Fitting a nanobody to the strand edge of a GYD domain

The exposed edge of a beta strand poses an awkward chemical problem. Its backbone offers hydrogen bonds, but only to a partner that comes close at the proper angle, and the charged side chains around it are already well served by water. The site considered here, on an archaeal GYD domain-containing protein, combines such a strand with a proline-containing loop and the end of a helix. The binder is a nanobody. Every structure and binding effect described here is computed rather than measured.

Target sequence: MHFVTLIRFKKKLTKEDVDRTDRIIRENPSVKVREMLWTFGHYDGILVAEAPDAETYLKFILQFTDYLSTETLAAFPREQALKLAGLR

Starting nanobody: EVQLVESGGGLVQPGGSLRLSCTTSTSITSINSMGWYRQAPGKQRELVASISSSGSTYYADSMKGRFTISRDNARNTVFLEMNNLTTEDTAVYYCNAFLWSSYGRGTDYWGQGTQVTVSS

Predicted starting complex, target first:
Amino acid sequence: MHFVTLIRFKKKLTKEDVDRTDRIIRENPSVKVREMLWTFGHYDGILVAEAPDAETYLKFILQFTDYLSTETLAAFPREQALKLAGLR
Amino acid sequence: EVQLVESGGGLVQPGGSLRLSCTTSTSITSINSMGWYRQAPGKQRELVASISSSGSTYYADSMKGRFTISRDNARNTVFLEMNNLTTEDTAVYYCNAFLWSSYGRGTDYWGQGTQVTVSS
């Protein structure tokens, strides 16, 4: 399943927060982080990922919620979405 | 570019065991995670088990207690030990390597797959 998580920092991030984020990603091999970008607007970051199911992804995201505010979207590849909408 | 070679598939009776191997063309310590996926006829490819470079593991719920993923860094090899096999485990098993870079991009590499058939 595909997910997009919109991120706002709850505080100014430290090197320790970045190291912790990297460790959580490394320790959850069922979640494939496709893209991770810092953004300059209402959101501070975007995470594009794949996981086997929503429960697995939620367990992964909950490890960040003490220092990151998150909004997660279920997502579909463009061609899959077009087929479901009857546009392909 | 990472190339993956699976081996160890075959025909086995219900209740039997198999060990799958996946050897990589690069050091597995530089790969973010290695994993095994399977695809049965008419089904989508599903994650079976994965192991991180630090040794953290994941197992799909239906495989817990029956399957064990492990790694041998010196041989650049990841193993899947499969025990108490049933006909529901019949599928092509694919090795996967996932590389995530500090540039914030992840890339998959796949093996060609190895057939596992569980039948009487």

Residues are numbered sequentially along each chain, without an antibody numbering scheme. At the start, the nanobody's CDR3 runs beside the target strand from K32 to M36, while CDR2 covers target R26, E27, P29, S30 and P52. All edits are to the nanobody, and each variant is built from and compared with the working design, the best so far.

The first variant is S54P/G106D. S54 in CDR2 only grazes target R26 and E27, while G106 in CDR3 pairs its backbone with that of target R34. The predicted call is binding greatly weakened relative to the working design, and no reliable bound arrangement emerges. Aspartate may crowd the paired backbones, or proline may distort CDR2.

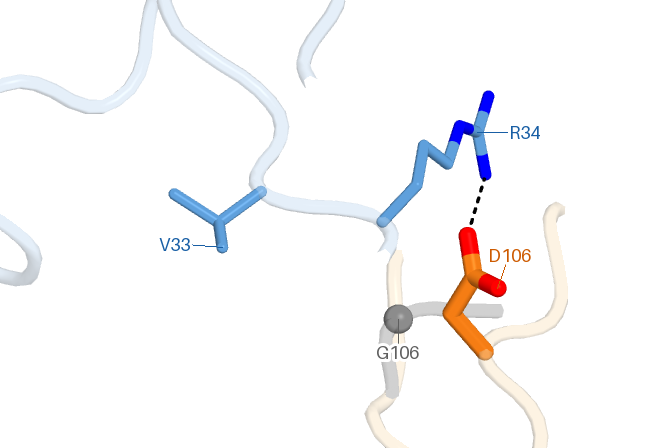
G106D beside target V33 and R34, with the old side chain in gray, the new one in orange and target residues in blue. Only one of the repeated predictions is pictured each time, with dashes for its possible hydrogen bonds; the text follows the consensus of the predictions, so the two can differ.

In F98Y/T107S, both edits fall in CDR3. F98 rests against target K32, V33 and R34, and T107 just brushes R34. The takeaway is that predicted binding holds about steady, so neither edit is kept. Y98 still lies against target K32 and hydrogen bonds to the V33 backbone, as binder G106 now does too. The new bonds may simply offset the ring's lost packing on V33 and R34.

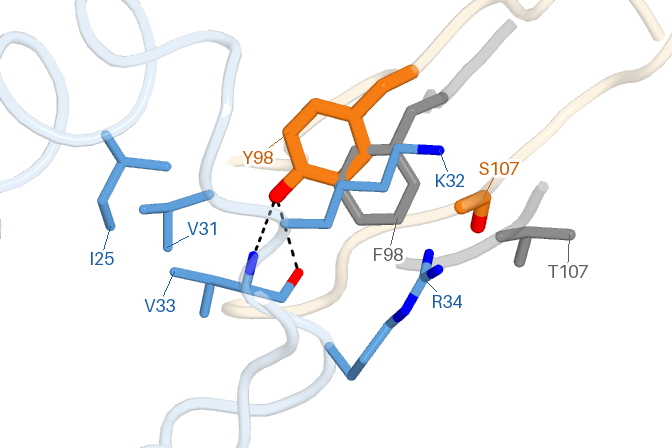
F98Y/T107S with target I25 and V31 through R34.

N32F/F98V alters N32 in CDR1, which hardly reaches target R26, and removes the ring lying along target K32 to R34. The computed outcome is a large loss of binding, with no dependable placement of the nanobody. Valine is probably too short to replace the ring, although the added bulk in CDR1 could also be responsible.

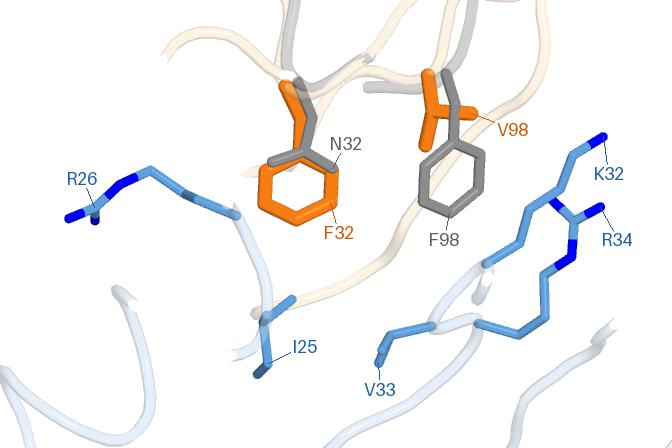
N32F/F98V with target I25, R26 and K32 through R34.

Next comes S33D/I51V. S33 in CDR1 sits against target P29, which I51 in CDR2 only skims. The modelling suggests that the pair hinders recognition of the target. Both positions keep their contacts, but binder F98 loses its packing against target V33. One plausible cost is placing a carboxylate against a proline ring, which cannot compensate the charge.

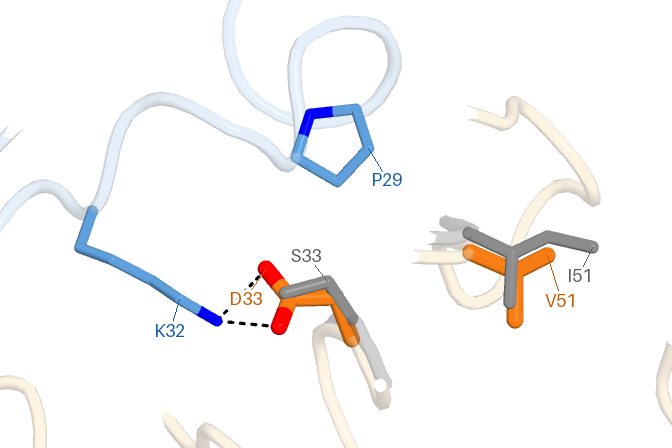
S33D/I51V with target P29 and K32.

S53N/Y58H changes CDR2, where S53 lightly touches target R26 and Y58 covers target S30 and P52. Carrying these edits, the nanobody is predicted to be a far weaker binder than the working design. No trustworthy complex is available to inspect, but the smaller, more polar histidine may cover that patch poorly.

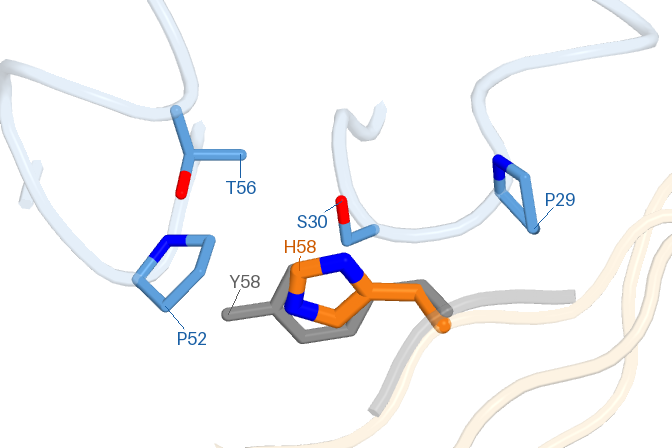
Y58H with target P29, S30, P52 and T56.

In S56R/G104S, the CDR2 serine lies against target E27, and the CDR3 glycine shares a backbone hydrogen bond with target M36. Following these edits, the modelled complex is about equally stable, and the working design stays. R56 forms a salt bridge with target E27, while S104 loses the backbone bond and scarcely meets the strand. A gain in one loop may cancel a loss in the other.

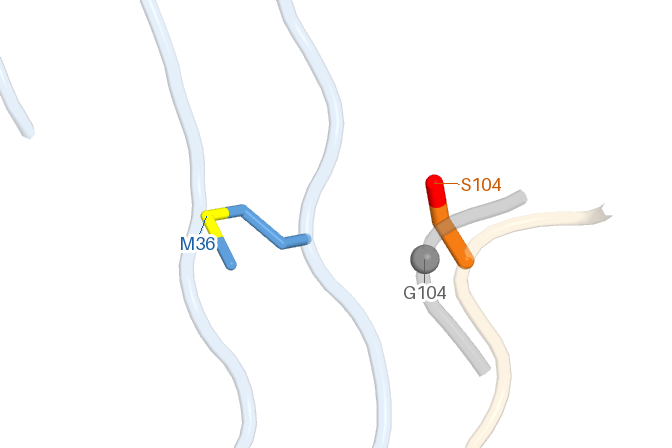
G104S with target M36.

Now consider S52Y/D108W. S52 in CDR2 hydrogen bonds to the backbone of target R26 and touches P29, while D108 in CDR3 forms salt bridges with target K32 and R34. Binding is predicted to be severely weakened, and the nanobody finds no convincing position. Tryptophan cannot supply the negative charge, and tyrosine probably cannot fit where serine does. Either could be enough.

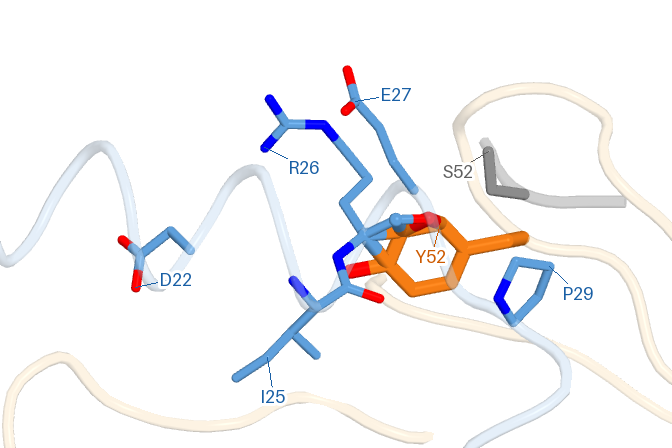
S52Y with target D22, I25, R26, E27 and P29.

Y58F/F98L edits the ring over target S30 and P52 and the ring along target K32 to R34. Here the takeaway is that predicted binding deteriorates sharply, leaving no credible bound structure. Both substitutions look conservative, yet position 98 may need a flat aromatic face. The Y58 hydroxyl could also matter, though its contacts do not show why.

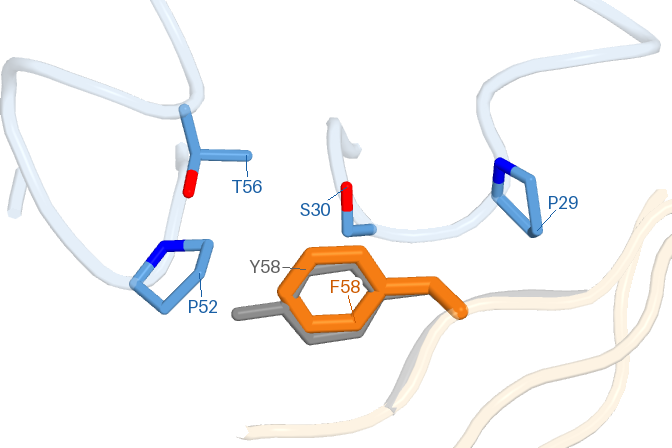
Y58F with target P29, S30, P52 and T56.

N32Y/G106S returns to the asparagine at the fringe of target R26 and the glycine paired with target R34. The expected outcome is a loss of binding. Y32 now leans on R26 and S106 bonds to the R34 backbone, but the bond between binder G104 and target M36 disappears. Even a small side chain at 106 may disturb the pairing farther along the strand.

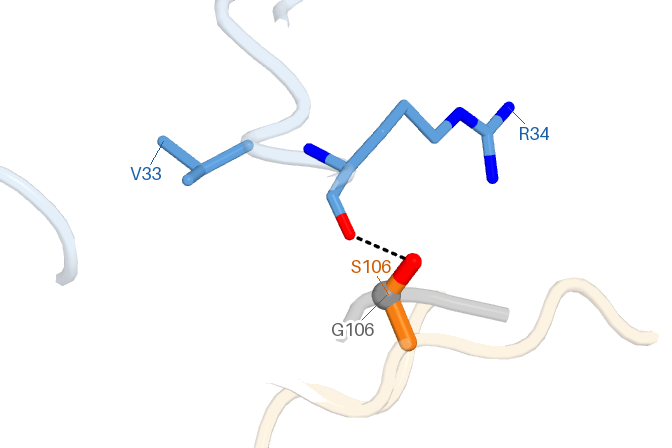
G106S with target V33 and R34.

S54I/W100L is again built on the starting sequence. S54 makes only glancing contact with target R26 and E27, and W100 in CDR3 spans target I25, V33 and M36. The model suggests that these edits enhance recognition, and the variant becomes the working design. I54 packs against target R26 and E27, L100 keeps only the V33 contact, and binder G106 gains a backbone bond with V33. Isoleucine may cover the carbon stems of the charged helix residues, while leucine may let CDR3 settle closer. Their contributions cannot be separated.

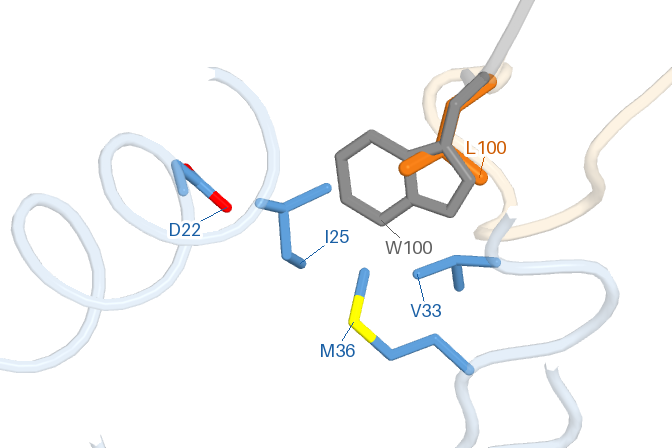
W100L with target D22, I25, V33 and M36.

S52L/D108Y replaces the serine bonded to the target R26 backbone and the aspartate paired with target K32 and R34. Carrying these edits, the nanobody is expected to bind far more weakly than the working design, and its placement is too uncertain to give contacts. As with S52Y/D108W, a small hydrogen bond donor and a complementary charge go together, and larger, greasier groups apparently cannot stand in for them.

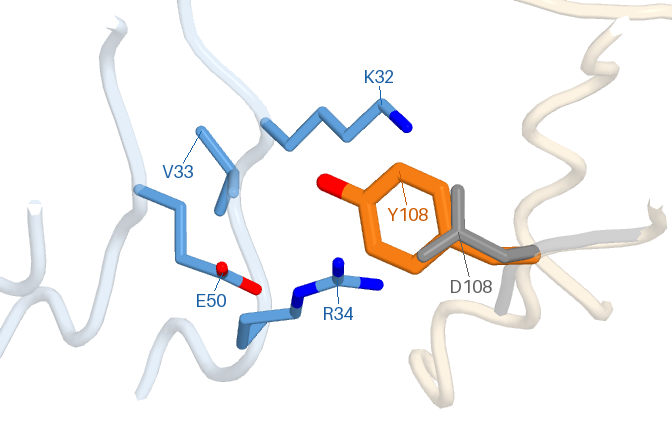
D108Y, laid onto the earlier design's pose, with target K32, V33, R34 and E50.

In S33T/F98Y, the serine touches target P29, and the phenylalanine at this stage rests on target K32 and V33. Following these edits, the computed complex is more stable, and both are carried forward. T33 stays against P29, while Y98 keeps the ring's packing and adds a hydrogen bond to the V33 backbone. Threonine's methyl group may also improve the fit to proline. F98Y brought no net gain earlier, but both its partner edit and its background differed, so neither edit earns sole credit.

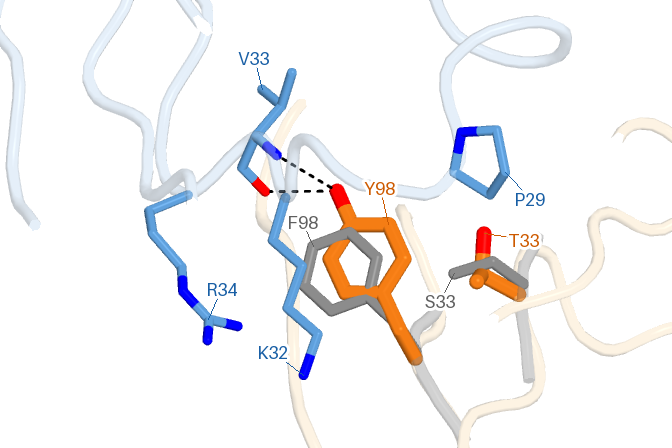
S33T/F98Y with target P29 and K32 through R34.

T33Q/S50V concerns residues that both touch target P29, with S50 in CDR2 also hydrogen bonding to its backbone. The predicted call is weakened binding relative to the working design. Q33 reaches the backbone of target V31 with a new hydrogen bond, whereas V50 keeps only the packing. Valine probably leaves the P29 carbonyl without a partner, a cost that a bond from flexible glutamine may not repay.

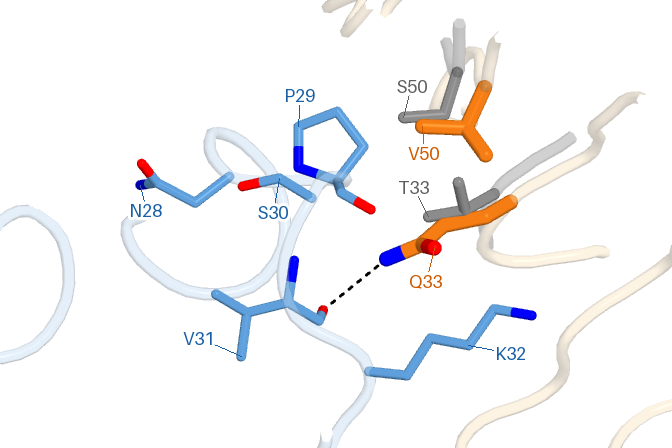
T33Q/S50V with target N28 through K32.

In N32T/S56Y, N32 has no consistent contact with the target, and S56 lies against target E27 and P29. The takeaway is that predicted binding improves, making this the working design. T32 likewise makes no lasting contact, Y56 meets the same residues as the serine, and binder L100 now reaches target I25. The ring plausibly covers E27 and P29 more fully, though T32 could help indirectly through loop shape.

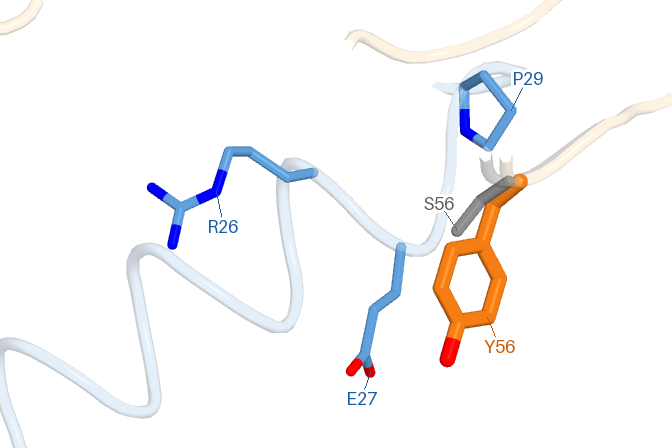
S56Y with target R26, E27 and P29.

S50N/Y58W enlarges the serine bonded to the target P29 backbone and the ring over target S30 and P52. The modelled outcome is a loss of binding. N50 preserves the hydrogen bond and packing, and W58 covers the same residues, so the contacts do not explain the result.

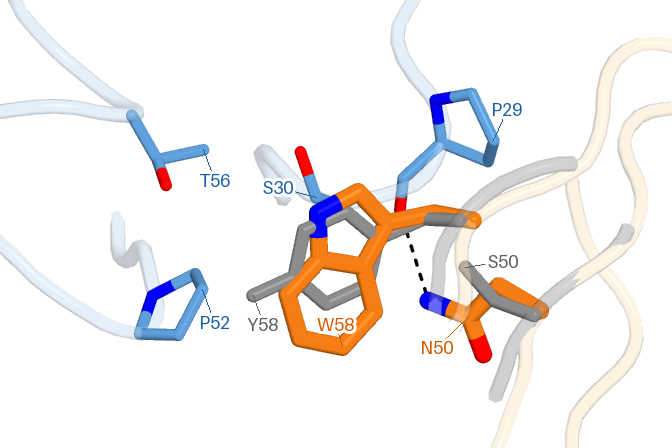
S50N/Y58W with target P29, S30, P52 and T56.

Y56K/L100I exchanges the ring on target E27 and P29 and the leucine on target I25 and V33. The calculation suggests that this hinders recognition. K56 keeps the packing without forming a salt bridge, and binder I54 picks up contact with target E27. However, I100 misses target I25, and binder G106 loses a hydrogen bond to target R34. Branching nearer the backbone may shift CDR3, and lysine may be a poorer cover than tyrosine.

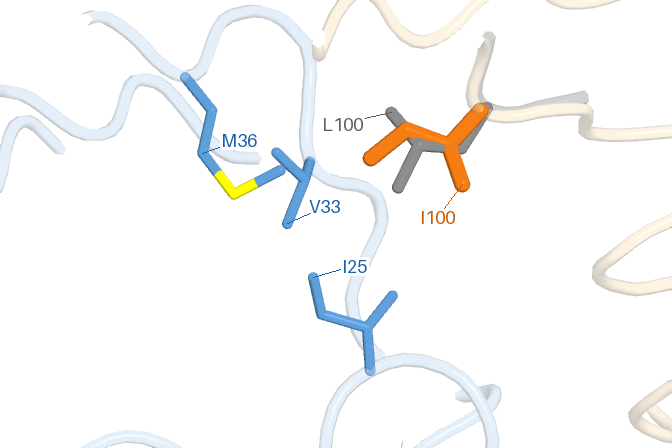
L100I with target I25, V33 and M36.

S52N/Y56K replaces that same ring along with S52, which bonds to the target R26 backbone and touches P29. Carrying this pair, the nanobody is predicted to be a much weaker binder than the working design. N52 retains the hydrogen bond, but neither new residue contacts target P29. Binder L100 also loses target I25, and binder G106 loses a bond to target R34. These CDR3 losses appear in both lysine variants, so L100I need not have caused them before. Uncovering P29 may account for the larger drop here.

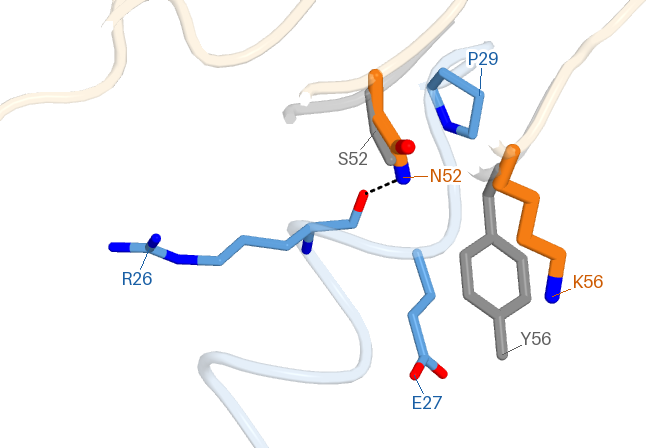
S52N/Y56K with target R26, E27 and P29.

The best design overall carries N32T/S33T/S54I/S56Y/F98Y/W100L. It is predicted to bind far better than the starting nanobody, and its interface is modelled with confidence.

Final nanobody: EVQLVESGGGLVQPGGSLRLSCTTSTSITSITTMGWYRQAPGKQRELVASISSIGYTYYADSMKGRFTISRDNARNTVFLEMNNLTTEDTAVYYCNAYLLSSYGRGTDYWGQGTQVTVSS

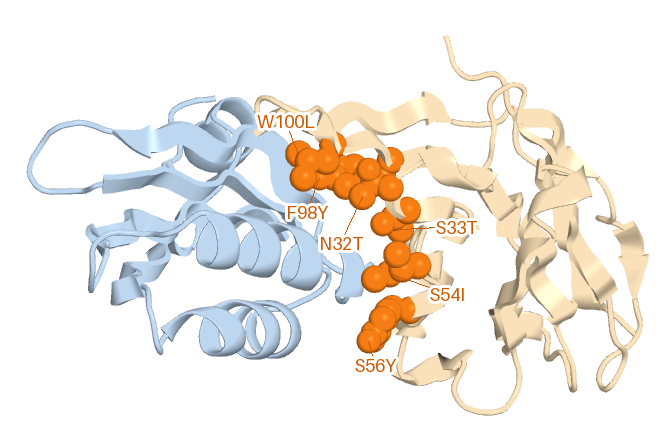
The whole final complex, with the target in pale blue, the binder in pale orange and side chains that differ from the start as orange spheres.

What does this target want from a binder? Because the edits come in pairs, preferences at single positions remain inferences. Along the strand, the predictions favor glycines at binder positions 104 and 106 for backbone pairing with target M36 and R34. They favor an aromatic ring at 98, where tyrosine also bonds to the target V33 backbone, and leucine at 100 against target I25 and V33. The best design keeps D108 between target K32 and R34. It also retains contacts that no edit tests: binder Y37 and N96 with target K32, and binder R105 with target E35.

Around target P29, the predictions favor small hydroxyl side chains, with threonine at binder position 33 and serines at 50 and 52 bonding to the target backbone. Larger groups suit the rim, with isoleucine at 54 on target R26, tyrosine at 56 over E27 and P29, and tyrosine at 58 over S30 and P52. The computed results argue against a side chain at 106, aliphatic replacements at 98, aromatics in place of the charge at 108, lysine at 56, substitutes for Y58, and charge or much added bulk among the small residues facing the target's proline.